# Mutating a helical minibinder against a Planctomycetota GAF domain protein

The target, a GAF domain-containing protein from Planctomycetota: MTAGPPDRAAAYRSIEDHLARVGPVDAGVFIDLAWDALSPVGVSWIGFYRHDLDSDQLLLEHRRDRPACSPIGLHGVCGQALRHRRTRIVRDVAELGEDYVACDPRDRSELVIPLGRDPGTTGTAETADRVLDLDSFELDAFSDVDDARIRAILGIAGFHPIDAGPPLRSVPGED

The starting binder, 69 residues long: MEEKKKELTPEMLEILQSMFQNLQQMKDAMKNGKNSEKQEKHFQELIQFYMQYLQELREKQEEEERREQ

The two are predicted to dock like this:
């Protein structure tokens, strides 16, 4: 059966309702909350990576529910979201070329949202210092709807998603 | 210790090559920063995950072979 995107509206509402009651949470609590709600509806992995300025790499902070690569460089999907300050949506990781290798061979699609430290920009460009990364075993499991809903949830949770433009679906030549 | 070996399918070989590439890239990335207990722990956990996943693939292959006689 050809699957459409999972219906995640109820999962997103559950997360929103919880956060409305408890207010902002730290990264570990956020990952646990999002994992519990989203893993039954097509999210195979979720985690935060933080940009370490000394090594110029992304370091895994929190994740569910399996190990993942860390450190990782800035050339891949997470680094693209960080550097371009835009959500990266990957419909099929096989389309990313032979130099890209998914850390879990089962992953087929991915959504990466860049985050900053500052609460909102006051006329200057924000610098991303973290990403939220979601994977799925299904092709094309993430859309602009997921991007919008997760960004809203991140904001309620006390994080600061950065929006320098619409989601990136490809980054040819890196400039 | 000696391990039982079974001929790899082309699909499993590609998966193994991807896993090896990921582990090598991770090791190289660790050289660019200070090695830490946390990064070494991530590396060992990933190896354990890869070994478990390969075992699951082998078990599925054996199940398919039983169904085919």
């Amino acid at each position: 059966m050809t699957a459409g995107p999972p219906d995640r509206a109820a999962a997103y509402r559950s997360i929103e309702d919880h956060l409305a009651r408890v207010g902002p949470v730290d990264a570990g609590v956020f990952i646990d909350l999002a994992w519990d709600a989203l893993s039954p509806v097509g999210v195979s992995w979720i985690g935060f990576y933080r940009h370490d300025l000394d090594s110029d790499q992304l370091l895994l902070e929190h994740r569910r529910d399996r190990p993942a690569c860390s450190p990782i460089g800035l050339h891949g999907v997470c680094g693209q979201a960080l550097r371009h300050r835009r959500t990266r949506i990957v419909r099929d990781v096989a389309e990313l070329g032979e130099d890209y290798v998914a850390c879990d061979p089962r992953d087929r699609s991915e959504l990466v949202i860049p985050l900053g430290r500052d609460p909102g920009t006051t006329g200057t460009a924000e610098t991303a210092d973290r990403v939220l990364d979601l994977d799925s075993f299904e092709l094309d499991a993430f859309s602009d709807v997921d991007d919008a809903r997760i960004r809203a949830i991140l904001g309620i949770a006390g994080f600061h998603p950065i929006d320098a433009g619409p989601p990136l679906r490809s980054v040819p030549g890196e400039d | 210790m000696e391990e039982k070996k079974k001929e790899l399918t082309p699909e499993m070989l590609e998966i193994l090559q991807s896993m090896f590439q990921n582990l090598q890239q991770m090791k190289d990335a660790m050289k660019n920063g200070k090695n830490s207990e946390k990064q070494e722990k991530h590396f060992q956990e990933l190896i354990q995950f890869y070994m478990q996943y390969l075992q699951e693939l082998r078990e599925k292959q054996e199940e398919e072979e039983r169904r085919e006689q």

The site on the target combines strand residues, including Gln57, Leu59, Leu60 and Arg63, with two loop stretches, Arg66 to Pro71 and Val101 to Arg106. The binder faces it with two helices.

All structures are predicted, and each effect comes from comparing modelled interfaces, with nothing measured. Every mutant is built on and judged against the reference, meaning the best design so far.

## 1. E7G, A29G and K38R

Together these mutations are computed to be favorable. On helix 1, Gly29 keeps alanine's backbone hydrogen bond to the target's Gln57 but gives up contact with Pro71. Loop position 7 has no lasting contact either way, and Arg38 on helix 2 only grazes the target's Leu60. Binder Gln21 and Asn22 also loosen from the target's Val101. The contacts don't explain the gain, and no one mutation can be credited. This mutant becomes the reference.

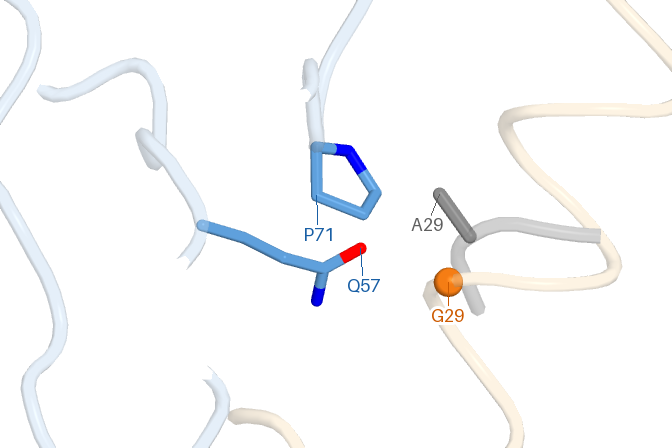
A29G beside the target's Gln57 and Pro71, with the old side chain gray, the new one orange and target residues blue. Only one of the repeated predictions is pictured each time, with dashes for its possible hydrogen bonds; the text goes by what most predictions agree on, which may be fewer bonds.

## 2. Y50F

Y50F is computed to be strongly unfavorable. Tyr50 on helix 2 hydrogen-bonds to the backbone of the target's Cys103, which phenylalanine merely brushes. Since only the hydroxyl is removed, that bond is probably a key anchor.

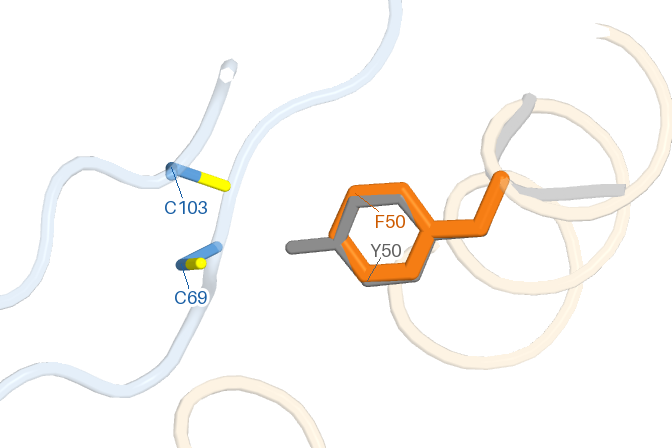
Y50F near the target's Cys69 and Cys103.

## 3. L46D

The computed effect is highly unfavorable. Leu46 on helix 2 nestles against the target's Pro67, Ala68, Cys69 and Cys103, while the aspartate mutant cannot be placed reliably. Burying a carboxylate in this largely nonpolar patch is likely costly.

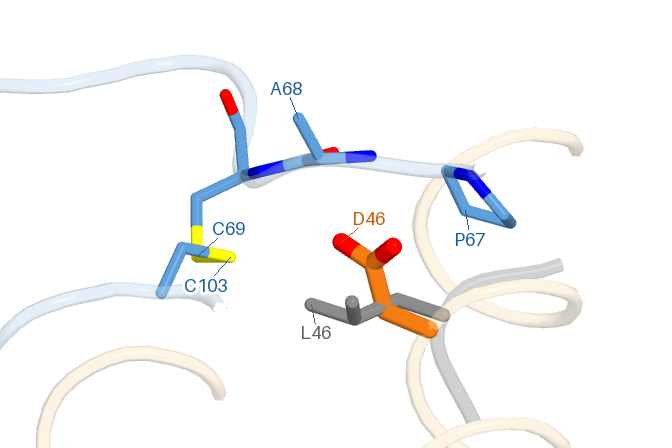
L46D overlaid on the reference pose, with the target's Pro67, Ala68, Cys69 and Cys103.

## 4. M26F, G29Y and Y53H

This trio is computed to be unfavorable. Phe26 shifts from methionine's partners on the target, Cys69 and Ser70, to Pro71. Tyr29 leans on Leu59 and Pro71 but loses the Gln57 bond. His53 only skims the target's Arg106, where tyrosine covers Pro105 and Arg106.

Elsewhere, binder Ser18 replaces Asn22 in bonding to the target's Ala102 backbone, and binder Glu14 and Lys34 gain contacts. The new interactions apparently don't repay the losses.

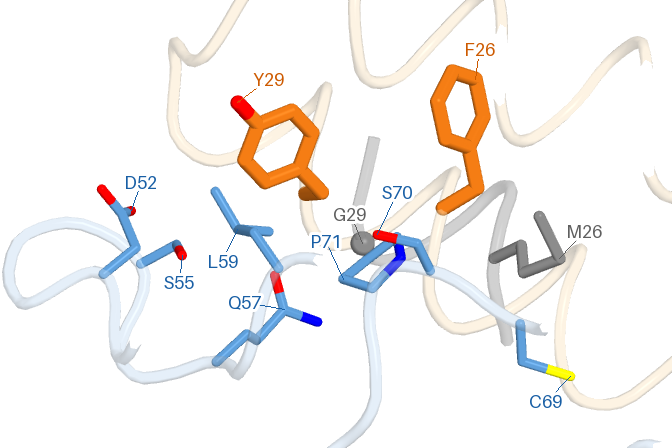
G29Y and M26F among target residues including Gln57, Leu59, Cys69, Ser70 and Pro71.

## 5. Y53P

Proline here is computed to be very unfavorable. Tyr53 rests against the target's Pro105 and Arg106, whereas the mutant has no dependable binding mode. Proline removes the ring and probably distorts helix 2, and either could be responsible.

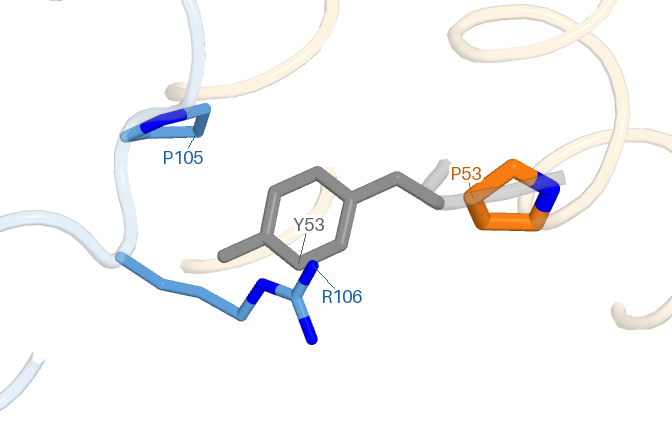
Y53P near the target's Pro105 and Arg106.

## 6. G29A, L46F and Y50I

The combination is computed to be strongly unfavorable. Ala29 regains the target's Pro71, but Phe46 keeps only Ala68 and Cys69 of leucine's partners, and Ile50 makes no lasting contact. Binder Met19 and Asn22 pick up the target's Pro105 and Val101, respectively. Given Y50F, losing the bond to Cys103 could be explanation enough, so Phe46 can't be judged separately.

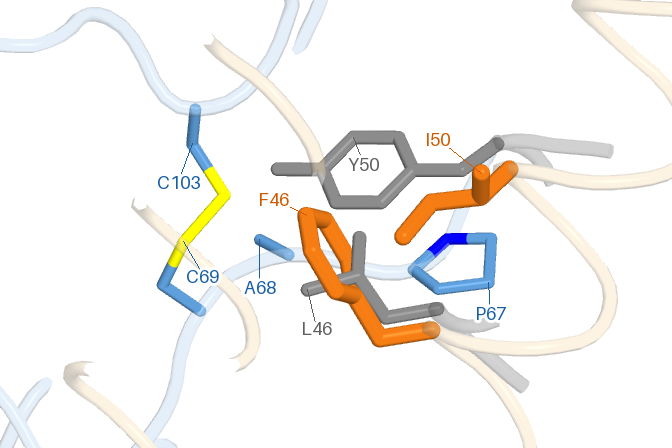
L46F and Y50I with the target's Pro67, Ala68, Cys69 and Cys103.

## 7. R38D, H42M and Y50V

These helix 2 mutations are computed to be highly unfavorable, and the binder's position becomes uncertain. In the reference, Arg38 is peripheral, His42 lies against the target's Leu60 and Ser70, and Tyr50 bonds to Cys103. Valine cannot supply that bond, though the other mutations may contribute too.

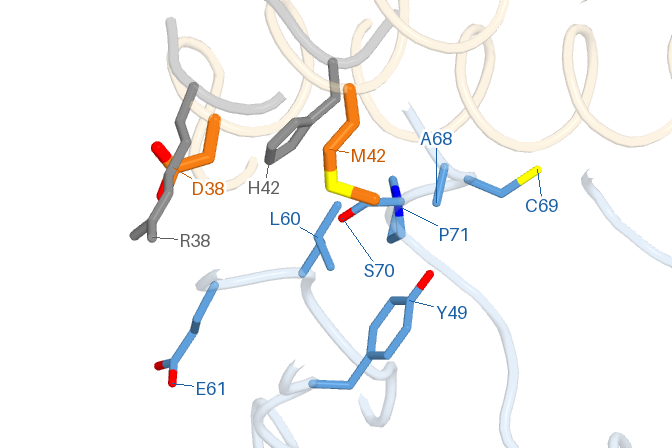
H42M and R38D overlaid on the reference pose, near target residues including Leu60, Glu61 and Ser70.

## 8. M30T, R38H and Y53D

For this set, the computed result is very unfavorable. No trustworthy complex emerges, so only the old contacts offer clues: Met30 with the target's Pro71, Tyr53 with Pro105 and Arg106, and Arg38 faintly with Leu60. Threonine and aspartate plausibly offer too little nonpolar surface to cover those prolines.

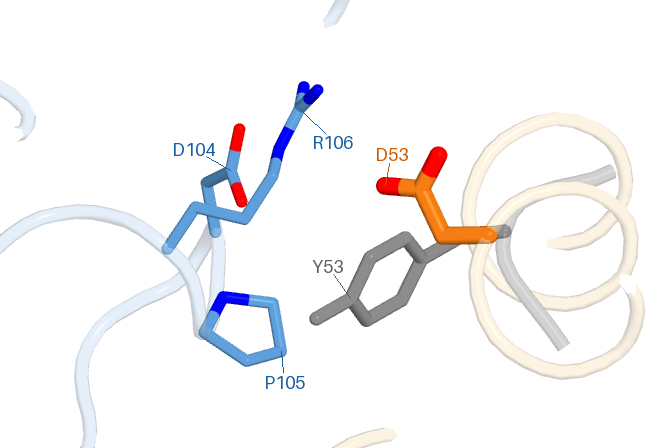
Y53D overlaid on the reference pose, with the target's Asp104, Pro105 and Arg106.

## 9. H42K

On its own, H42K is computed to be strongly unfavorable. Histidine fits against the target's Leu60 and Ser70, but lysine leaves the docking unresolved. A compact polar ring may suit this spot better than a flexible, charged chain.

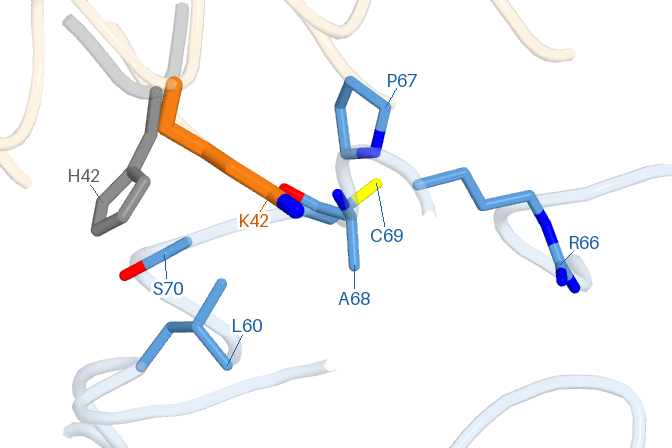
H42K overlaid on the reference pose, near target residues including Leu60 and Ser70.

## 10. R38N, F49D and Y53D

This mutant is computed to be highly unfavorable, with no reliable placement. Besides changing the peripheral Arg38, it removes two rings from helix 2: Phe49, which lies over the target's Arg66, Pro67 and Asp104, and Tyr53, over Pro105 and Arg106. Despite the nearby arginines, negative charge seems a poor substitute for aromatic surface.

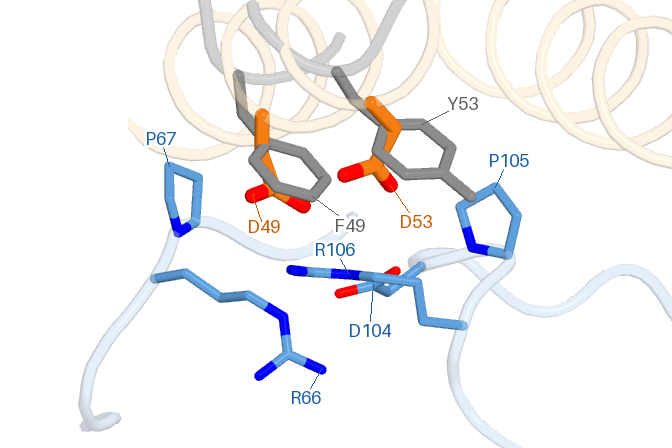
F49D and Y53D overlaid on the reference pose, with the target's Arg66, Pro67 and Asp104 to Arg106.

## 11. I15L, M30W and Q39S

Taken together, these are computed to be very unfavorable. In the reference, Ile15 meets the target's Pro105, Met30 meets Pro71, and Gln39 hydrogen-bonds to Ser70. Tryptophan may be too bulky or serine too short, but the mutant's pose is too uncertain to tell.

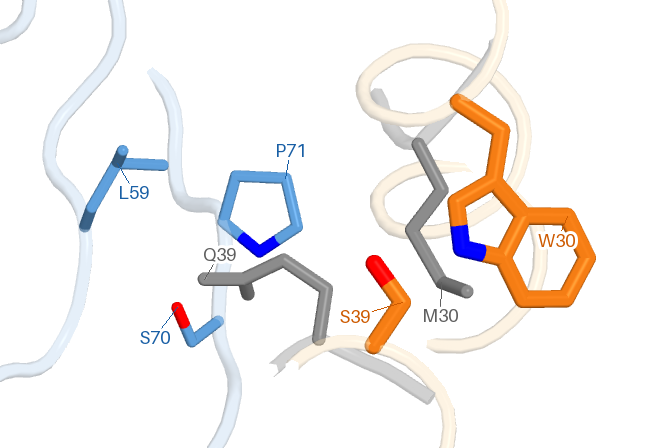
Q39S and M30W overlaid on the reference pose, with the target's Leu59, Ser70 and Pro71.

## 12. G29P

The computed change is strongly unfavorable. Gly29 bonds through its backbone to the target's Gln57, while the proline mutant finds no convincing pose. Proline lacks an amide hydrogen and likely disturbs helix 1 where it approaches the target.

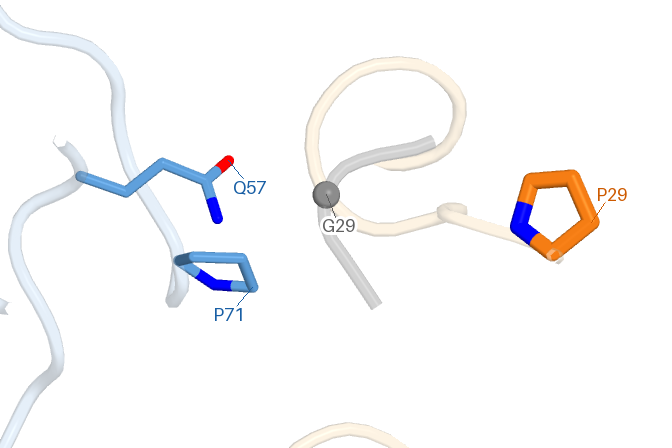
G29P overlaid on the reference pose, with the target's Gln57 and Pro71.

## 13. E45D

Shortening this side chain is computed to be highly unfavorable. Glu45 on helix 2 forms a salt bridge with the target's Arg63 and lies against Pro67. With aspartate the binder docks differently, and the residue only brushes Cys69. The charge is unchanged, so reach appears to matter.

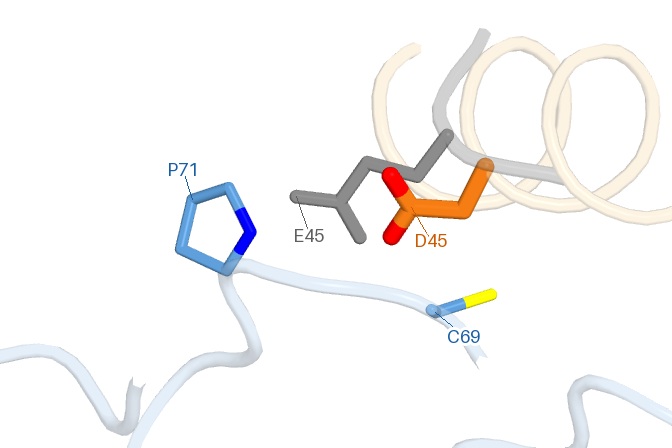
E45D near the target's Cys69 and Pro71, with the old binder overlaid on the new pose.

## 14. Q21M

Q21M is computed to be about neutral. On helix 1, methionine turns glutamine's glancing contact with the target's Val101 into a fuller one, and binder Gln39 gains the target's Pro71. Extra nonpolar contact here seems to add little, and the reference stays.

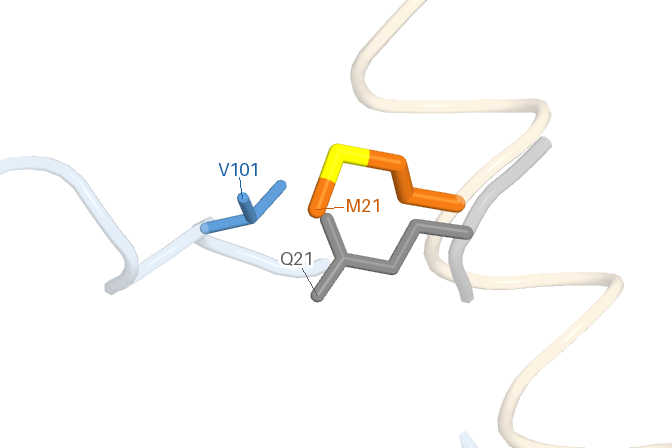
Q21M beside the target's Val101.

## 15. M19R, N22H and F49Y

As a group, these are computed to be very unfavorable. Where Met19 just grazes the target's Pro105, arginine contacts Val101 and Pro105 and bonds to the Ala102 backbone. His22 stays against Cys69 but trades asparagine's Ala102 backbone bond for one to Val101. Tyr49 keeps phenylalanine's partners and adds hydrogen bonds to the target's Asp104 and Arg106.

Binder Gly29 loses its bond to the target's Gln57, but the contacts don't readily explain so large a drop. More hydrogen bonds need not mean a better design.

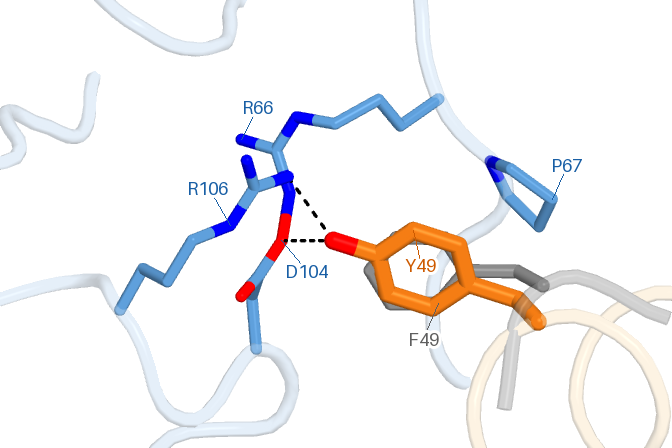
F49Y with the target's Arg66, Pro67, Asp104 and Arg106.

## 16. K5F, K34G and Y50D

These mutations are computed to be strongly unfavorable, leaving the binding mode undefined. Both lysines sit in binder loops without lasting target contact, so suspicion falls on Y50D. Aspartate is polar but probably too short to reproduce tyrosine's bond to the target's Cys103.

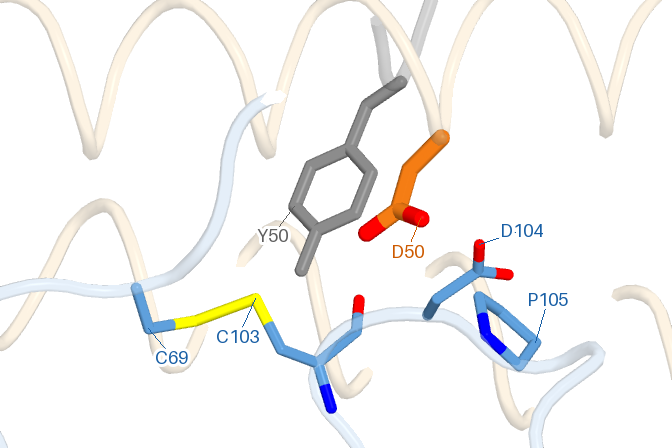
Y50D overlaid on the reference pose, with the target's Cys69 and Cys103 to Pro105.

## 17. S18Q, M26Q and Q39A

Here the computed effect is unfavorable. Position 18 stays marginal, moving from the target's Val101 toward Ala102 and Pro105. Gln26 keeps methionine's contacts with Cys69 and Ser70 and adds a bond to the Ser70 backbone. However, Ala39 loses glutamine's bond to Ser70, and binder Leu46 slips off the target's Pro67 and Ala68. Those losses may outweigh the gain.

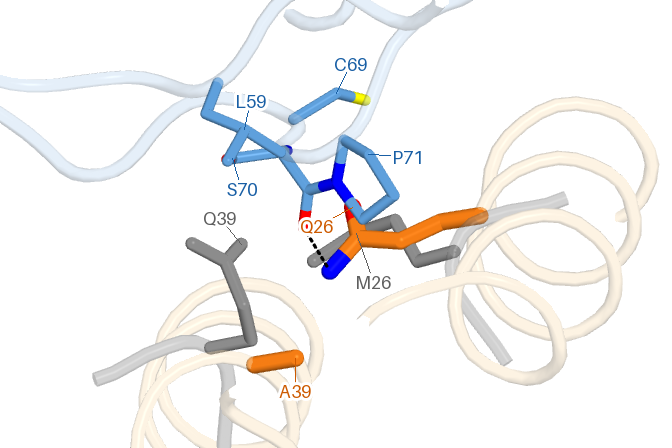
M26Q and Q39A with the target's Leu59, Cys69, Ser70 and Pro71.

## 18. N32K

N32K is computed to be favorable. Asn32 on helix 1 hardly reaches the target's Ser55, whereas lysine lies against Gln57. No salt bridge appears, so the benefit plausibly comes from the longer chain adding contact at the edge of the site. The mutation is kept.

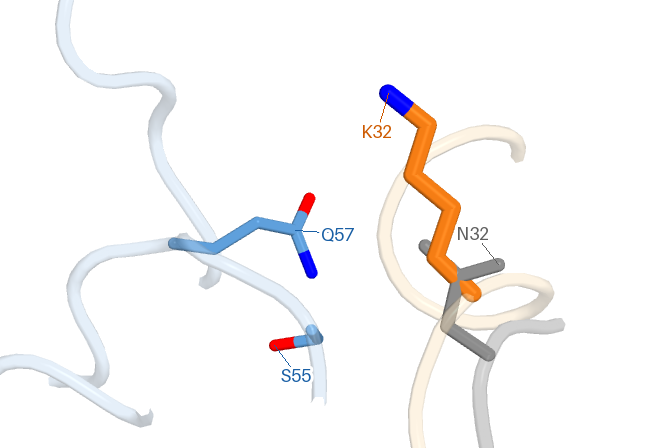
N32K near the target's Ser55 and Gln57.

## What this target wants from a binder

The best design overall carries E7G, A29G, N32K and K38R, and is computed to improve on the start, with a confidently modelled interface.

Its sequence: MEEKKKGLTPEMLEILQSMFQNLQQMKDGMKKGKNSERQEKHFQELIQFYMQYLQELREKQEEEERREQ

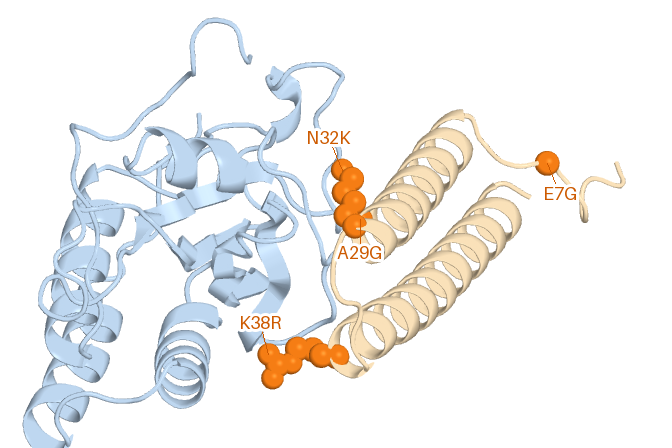
The final complex, with the target pale blue, the binder pale orange and side chains that differ from the start as orange spheres.

The predictions favor leaving the contact face of helix 2 intact. Single mutants support tyrosine at 50 for the target's Cys103 backbone, a full-length glutamate at 45 for Arg63, nonpolar leucine at 46 for the patch around Ala68 and Cys69, and histidine at 42 for Leu60 and Ser70. In the final model, His42 also bonds to the Leu60 backbone. Aromatic rings at 49 and 53 and the hydrogen-bonding Gln39 look worth keeping, though that evidence is less direct.

On helix 1, the favored design places Ile15 against the target's Pro105, Asn22 at the Ala102 backbone, and Met26 and Met30 along Cys69 to Pro71. A small residue at 29 and lysine at 32 engage the target's Gln57, while position 21 tolerates methionine.

The predictions argue against proline at 29 or 53, aspartate at 45 or 46, lysine at 42, and losing the Tyr50 hydroxyl. They favor preserving these anchors and adding contact at the rim.